# A nanobody against a Lautropia helix-hairpin-helix protein

The surface covered by the nanobody (VHH) consisted mostly of loops, with the target's C-terminal tail along one side and short helical stretches nearby. The target was a helix-hairpin-helix domain-containing protein from Lautropia, possibly represented here by just one domain. All structures were computed, so every effect on binding should be read as a prediction rather than a measurement.

Target sequence: MKHAGEKMKDKVSGKASAVSGKTQSTTDASKAGITGKLDLNSASESELAQLPGIGEARAKAIVKGRPYTGKDDLKTKKIIPASVYDKIKDRVIAHQR

Starting nanobody: QVQLQESGGGLVQAGGSLRLSCAASGRISSFAYMGWYRQAPGKERELVATIFSGGRTQYADSVRGRFTIARDNAKNTVYLQMNSLNPEDTAVYYCNAVYYDRRLERGLPYWGQGTQVTVSS

In silico complex, binder last:
């Protein structure tokens, strides 16, 4: 029963991908917000300002209005008009981490 | 069901200090954020301070530099240190905690009963 014991860390690390940077880099690219929603409680002003209808002034107002329990708070706290909210509601989340 | 219990309120002279405590029945590291609000008679409840799960803090302009929010995960408690108190700080102070519910995609808020702070001149 010849096992890969002498190569356990090597081949297993290749298969187990315990430390492989390839696996991590793919995950990181996915998490870079390419397809994810912006978090109203943690996103930077510059990230917020890239949303349609959101400029520097509205981005600052969003940050000043934290914390948010849900994205609808943007309307109930009167941070932005309803028409602007409708443009961004599918691009944002009020996630608390 | 999460329960929050405030303590540490009382009567204090202007210029004095108090430390409020908020003990939680759930793990405070699991909340998205916790904070303190206050409500003076005849006024709306207003935000005083927030601490987010990552440790970021924010303060109302009226208390910045005088109040400090902090948490102690081991004691499962959030604190509000209030220094340089003035009569305008007189209010009932409420602890708040918000847990993110992934099914509802929004925060679920929990509130304490409040603790009275009275600052005399």
């Amino acid at each position: 029963m010849k096992h890969a014991g002498e190569k356990m860390k090597d081949k297993v690390s290749g298969k187990a991908s315990a430390v492989s940077g390839k696996t991590q880099s793919t995950t990181d690219a996915s998490k870079a917000g390419i397809t994810g929603k912006l978090d109203l409680n943690s996103a930077s002003e510059s990230e917020l300002a890239q949303l349609p209808g959101i400029g520097e002034a509205r981005a600052k107002a969003i940050v000043k209005g934290r914390p948010y329990t849900g994205k609808d708070d943007l309307k109930t706290k009167k941070i932005i008009p309803a028409s602007v909210y409708d443009k961004i509601k599918d691009r944002v989340i009020a996630h608390q981490r | 069901q999460v329960q929050l219990q405030e303590s540490g309120g009382g009567l204090v002279q202007a210029g004095g200090s108090l430390r409020l405590s908020c003990a939680a029945s759930g793990r405070i590291s699991s909340f998205a954020y916790m904070g303190w609000y206050r409500q003076a008679p005849g006024k709306e409840r207003e935000l005083v301070a927030t601490i987010f799960s990552g440790g970021r803090t924010q303060y109302a302009d009226s208390v910045r530099g005088r109040f400090t929010i902090a948490r102690d995960n081991a004691k499962n408690t959030v604190y509000l240190q209030m220094n340089s108190l003035n009569p305008e700080d007189t209010a009932v102070y409420y602890c708040n905690a918000v847990y993110y519910d992934r099914r509802l995609e929004r925060g679920l808020p929990y509130w304490g009963q409040g603790t009275q702070v009275t600052v005399s001149s």

Residues are numbered sequentially along each chain, not by an antibody scheme. Each variant carried one change to the nanobody and was compared with the parent sequence, meaning the best design up to that point.

## CDR3 and CDR2 across the target's loops

Changing Leu104 to Tyr in CDR3 left the predicted stability of the complex about the same. The nanobody shifted, but neither side chain kept a lasting contact with the target, so the larger ring apparently had nothing to engage. Leu104 stayed.

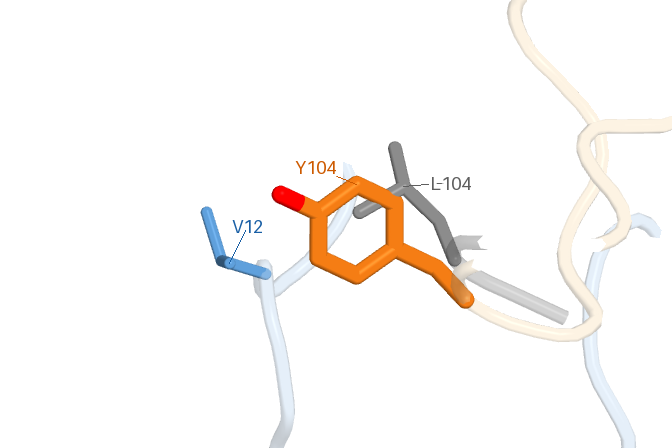
Leu104 to Tyr near target Val12, with the old binder laid onto the new pose; in the close-ups, the old side chain is gray, the new one orange and target residues blue. Here and below, any dashes link polar atoms that lie close in one sampled model; the description keeps to bonds found in a majority of the models.

Phe52 to Arg, in CDR2, was predicted to destabilize the complex severely. The phenylalanine had rested against target Asn41 and Pro67, whereas the variant could not be placed reliably. Aromatic rings fit well against proline, and a flexible cation probably made a poor substitute, especially with target Arg66 nearby. Phe52 was retained.

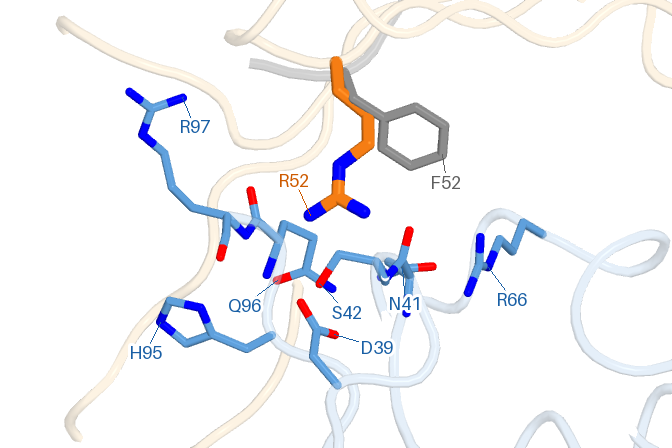
Phe52 to Arg, laid onto the earlier design's pose, with target Asn41, Arg66 and Gln96 among the residues drawn.

With Gly107 changed to Ser in CDR3, the modelled interface deteriorated sharply. Gly107 had formed a backbone-to-backbone hydrogen bond with target Thr69; the serine variant had no dependable binding arrangement. Glycine permits close approaches and unusual backbone angles, either of which this bond may have required. The change was dropped.

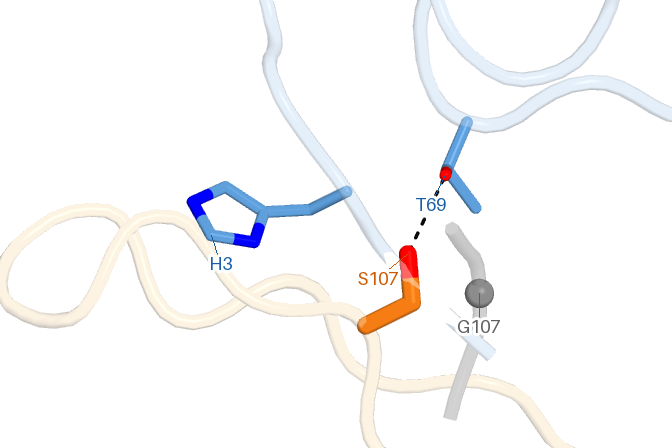
Gly107 to Ser, with target His3 and Thr69.

## CDR2 between the tail and Arg66

Ser53 to Glu made little difference to the modelled interface. Serine had hydrogen-bonded to target Arg97 and the backbone of Gln96. After the nanobody moved, glutamate held no persistent contact, and the binder's Arg102 lay close to the similarly charged target Arg97. The serine's bonds thus seemed dispensable, although Ser53 remained in the parent sequence.

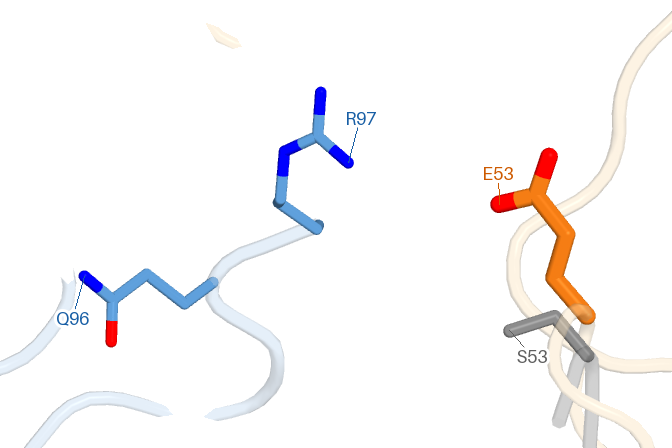
Ser53 to Glu, with target Gln96 and Arg97.

Replacing Gln58 with Met was also predicted to be roughly neutral. Glutamine had both lain against target Arg66 and hydrogen-bonded to its backbone. Methionine, similar in size but nonpolar, kept only the side-by-side contact in an altered pose. Fitting the space may have mattered more than that particular bond. Gln58 was kept.

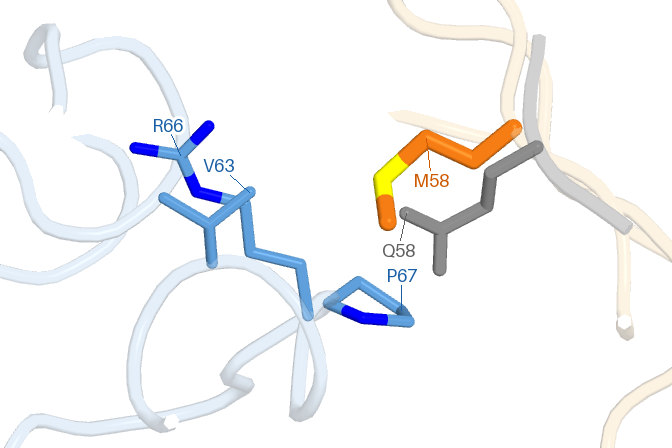
Gln58 to Met, with target Val63, Arg66 and Pro67.

The modelled interface deteriorated when Arg56 became Thr. Arginine had reached the backbone of target Asn41 with a hydrogen bond and touched Ser42, despite sitting near the positive charge of target Arg66. The variant's placement was uncertain. Short, branched threonine removed the potential repulsion but probably could not span the gap, and it was not adopted.

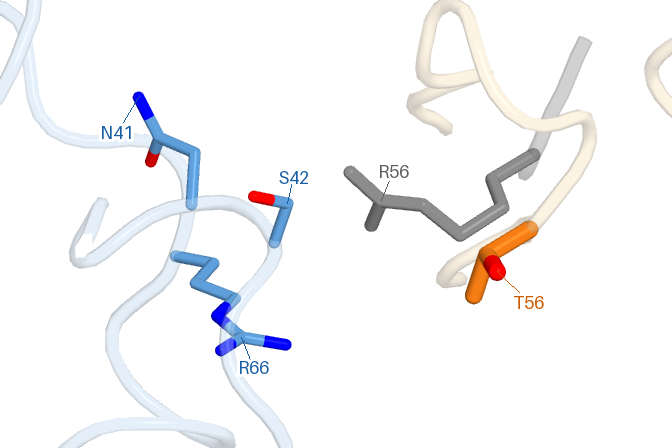
Arg56 to Thr, with target Asn41, Ser42 and Arg66.

## CDR3 and CDR1 around His95 and the Pro67 loop

Tyr100 to Asp, in CDR3, neither stabilized nor destabilized the predicted complex appreciably. Tyrosine had covered target Ile93 and His95, while aspartate touched only His95. The nanobody settled differently, letting its Tyr33 hydrogen-bond to the side chain and backbone of target Thr69, which may have offset the lost contact. The parent sequence stood.

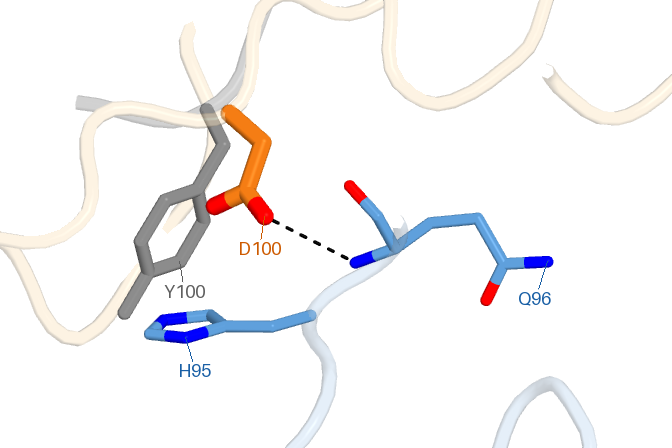
Tyr100 to Asp beside target His95 and Gln96, with the old binder laid onto the new pose.

Changing Arg106 to Phe was predicted to destabilize the complex. Arginine had lain against target Gly70, and no trustworthy pose emerged with phenylalanine. Target Asp72 and Asp73 make this end of the site acidic, so an uncharged ring plausibly suited it less than a cation. Arg106 stayed.

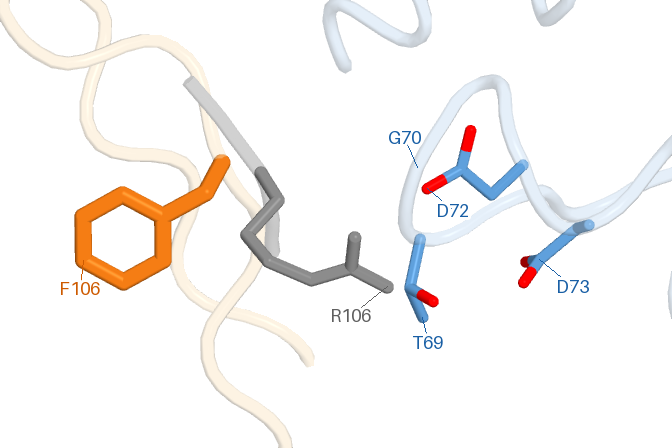
Arg106 to Phe, laid onto the earlier design's pose, with target Thr69, Gly70, Asp72 and Asp73.

When Tyr33 in CDR1 was changed to Phe, the modelled interface improved. Tyrosine had contacted target Pro67 alone; phenylalanine, with the nanobody repositioned, extended across Pro67, Tyr68 and Thr69. Removing the hydroxyl may have let the ring sit closer to this loop without burying a polar group. This variant became the parent sequence.

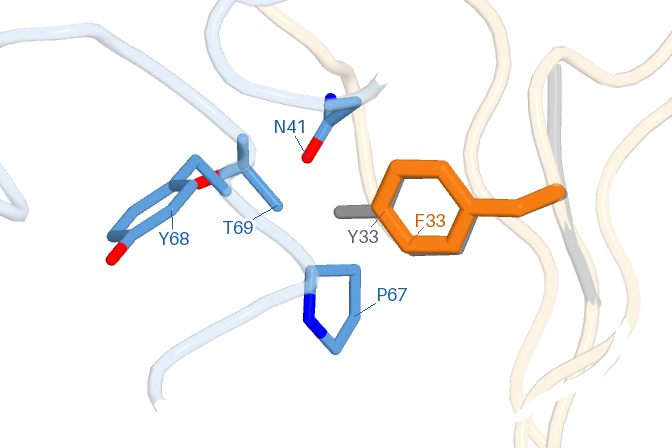
Tyr33 to Phe with target Asn41, Pro67, Tyr68 and Thr69, the old binder laid onto the new pose.

On that background, Arg106 to Tyr caused the modelled interface to deteriorate. Arginine now formed a salt bridge with target Asp72, whereas tyrosine merely grazed Thr69. The nanobody moved, and its Phe52 lost contact with target Gln96. As with phenylalanine, the missing positive charge was a likely cause, and the change was discarded.

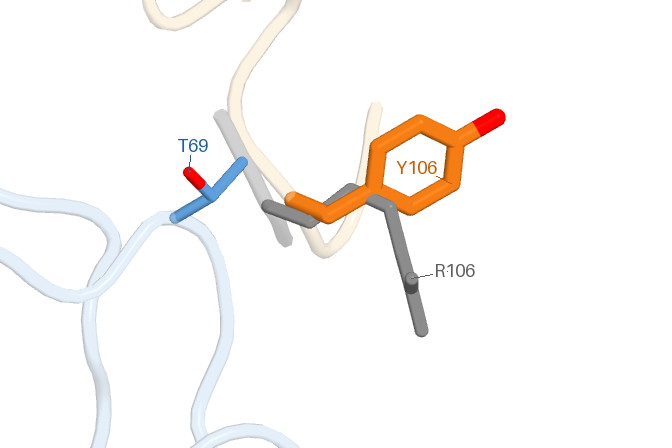
Arg106 to Tyr near target Thr69, with the old binder laid onto the new pose.

## The flanks of the site

Ser53 to Asp left predicted stability essentially unchanged. In this parent, serine only brushed target Gln96, while aspartate lay against Arg97 and formed a salt bridge with it. An ion pair at the end of a chain may gain little over contact with water, which could explain the flat result. Ser53 was retained.

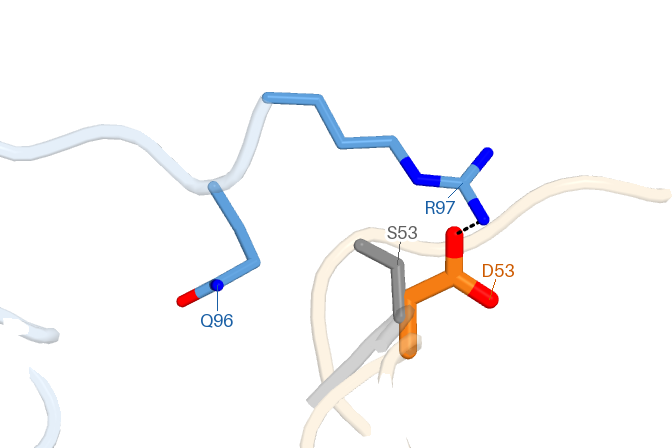
Ser53 to Asp, with target Gln96 and Arg97.

Gln58 to Trp was predicted to destabilize the complex greatly. Glutamine's contact with target Arg66 and hydrogen bond to its backbone gave way to a model with no reliable docking. Since methionine had been tolerated without that bond, the bulk and rigidity of tryptophan were the likelier problem. Gln58 stayed.

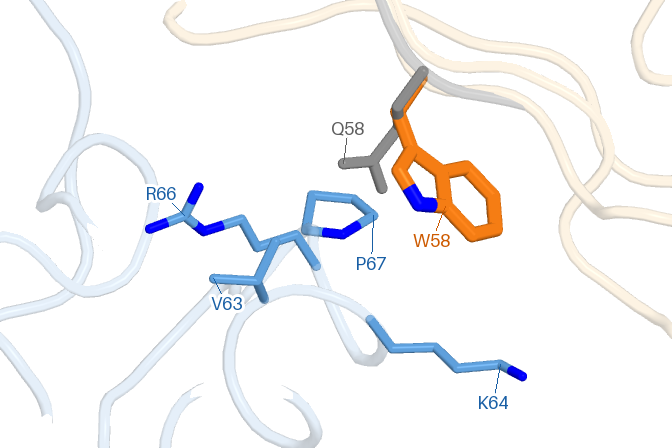
Gln58 to Trp, laid onto the earlier design's pose, with target Val63, Lys64, Arg66 and Pro67.

Exchanging Arg103 for Lys in CDR3 had no clear effect on the modelled interface. The charge was conserved, and neither residue engaged the target consistently. A change in pose gave the binder's Ser53 a hydrogen bond to the backbone of target Gln96, without evident benefit. The variant was not carried forward.

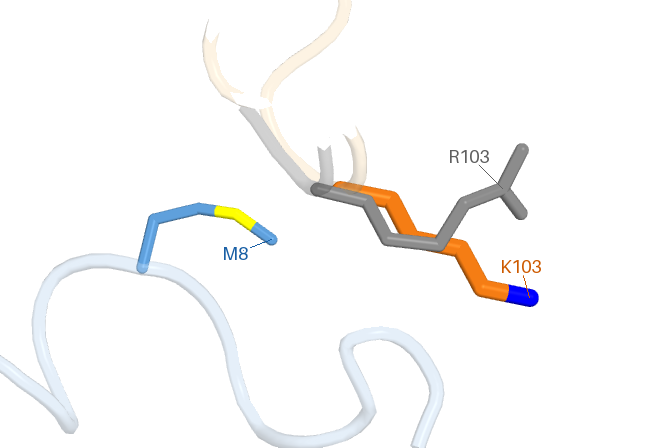
Arg103 to Lys, with target Met8.

Tyr100 to Ala was predicted to stabilize the complex. Tyrosine's contacts with target Ile93 and His95 were replaced by alanine's with Gln96. As the nanobody resettled, its Arg106 gained contact with target Thr69, while its Phe52 left Gln96 and its Val98 left Thr69. A small, neutral side chain may have eased the fit against the tail. Aspartate had offered no such gain, though it was charged and tried in a different parent. Ala100 joined Phe33 in the parent sequence.

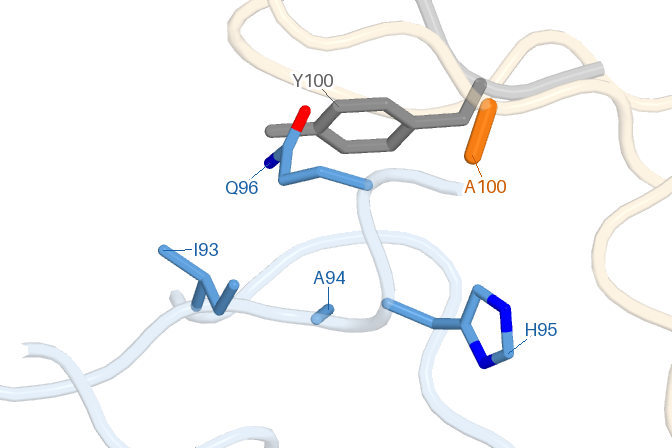
Tyr100 to Ala, with target Ile93, Ala94, His95 and Gln96.

Ser53 to Asp, repeated in this new parent, again left the modelled interface about as good as before. Serine had made glancing contact with target His95 and Arg97; aspartate paired with Arg97 in a shifted pose. Once more, the salt bridge brought no clear advantage, and serine remained.

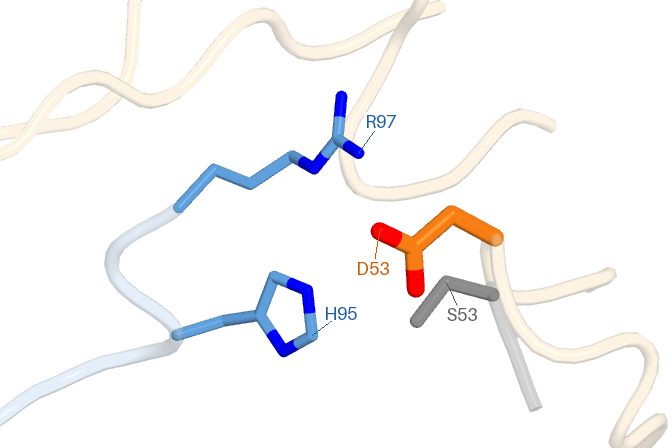
Ser53 to Asp, with target His95 and Arg97.

## The central ring and the surrounding CDRs

With Phe33 changed to Pro, the modelled interface deteriorated drastically. The ring had been resting on target Pro67 and Tyr68, and the variant found no convincing position. Proline removed the aromatic surface and also constrained the backbone, so either effect could have been responsible. Phe33 was kept.

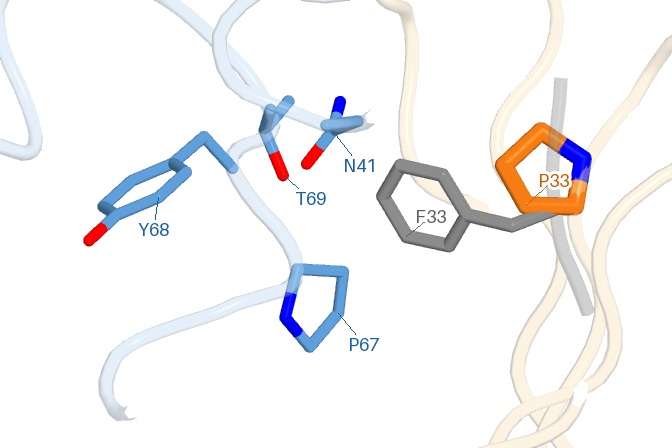
Phe33 to Pro, laid onto the earlier design's pose, with target Asn41, Pro67, Tyr68 and Thr69.

Arg102 to Met in CDR3 was predicted to leave stability much as it was. Arginine had only skimmed target Gln96 and Arg97, and methionine made no sustained contact after the nanobody shifted. Removing a positive charge near the tail did not evidently help, suggesting that this position contributed little. Arg102 stayed.

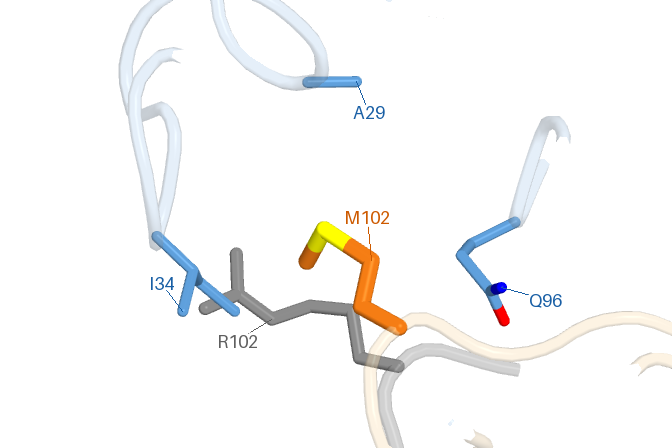
Arg102 to Met with target Ala29, Ile34 and Gln96, the old binder laid onto the new pose.

Changing Gly54 to Asp in CDR2 improved the modelled interface. Neither residue contacted the target consistently, and the binder's Gln58 lost its contact and backbone hydrogen bond with target Arg66. The contacts did not explain the gain; an effect on loop shape or a longer-range attraction to the basic surface was possible. Asp54 entered the parent sequence.

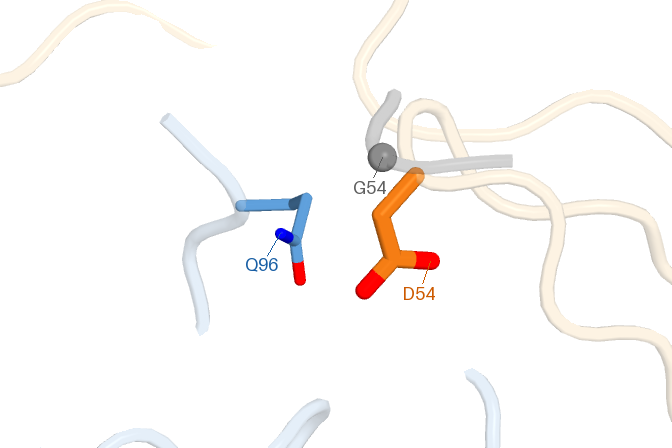
Gly54 to Asp, with target Gln96.

Arg106 to Glu was predicted to destabilize the complex strongly. In this parent, arginine lay along target Thr69 and Gly70 and formed salt bridges with Asp72 and Asp73. The glutamate variant could not be docked with any certainty. Reversing the charge probably turned attraction into repulsion, consistent with a larger penalty than either uncharged ring had incurred. Arg106 was retained.

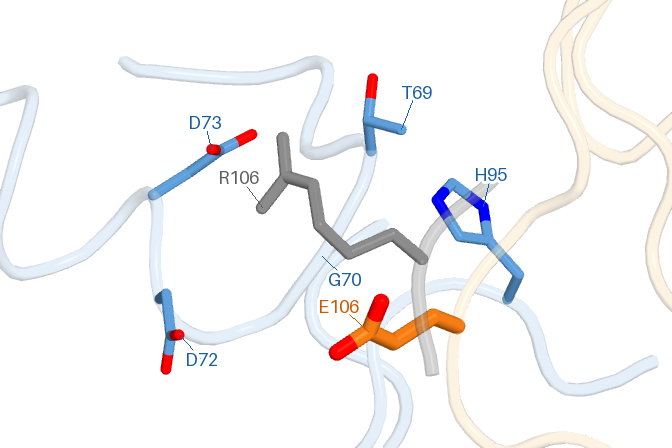
Arg106 to Glu, with target Thr69, Gly70, Asp72, Asp73 and His95.

## The interface as a whole

The best design combined Tyr33 to Phe, Tyr100 to Ala and Gly54 to Asp. It was predicted to form a far more stable complex than the starting nanobody, although confidence in its modelled interface was only moderate.

Final nanobody: QVQLQESGGGLVQAGGSLRLSCAASGRISSFAFMGWYRQAPGKERELVATIFSDGRTQYADSVRGRFTIARDNAKNTVYLQMNSLNPEDTAVYYCNAVYADRRLERGLPYWGQGTQVTVSS

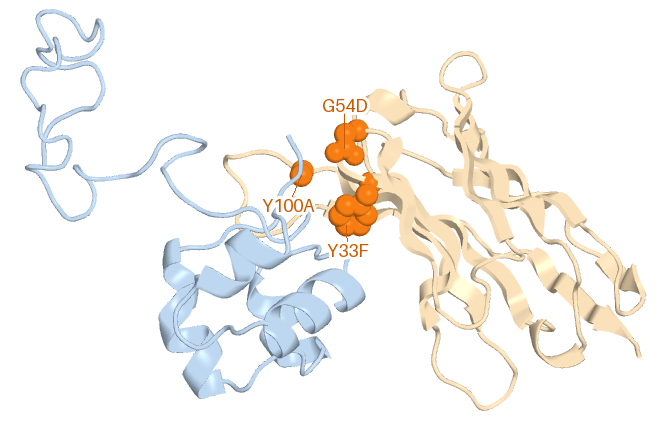
The whole final complex, with the target pale blue, the binder pale orange and side chains that differ from the start shown as orange spheres.

The predictions favored a largely nonpolar cover over target Pro67, supplied by the binder's Phe33 and Phe52 together with framework Leu47 and CDR2 Thr50. Beside it, they favored Gly107 for the backbone bond to target Thr69, and a long, positive side chain at 106 for target Asp72 and Asp73. Arg56 provided the reach to target Asn41 and Ser42.

Position 58 appeared to need a flexible side chain of moderate size. In the final model, Gln58 hydrogen-bonded to the backbone of target Val63 and Lys64, while framework Asp61, which was never varied, formed a salt bridge with Lys64. Small, neutral Ala100 was favored beside target His95, as was Asp54 for reasons that remained unclear. The changes tried at binder positions 53 and 102 to 104 made little difference, even when they added a salt bridge to target Arg97.

The predictions argued against proline at 33, arginine at 52, a short side chain at 56, a bulky ring at 58, aromatic or acidic residues at 106, and even a side chain as small as serine's at 107.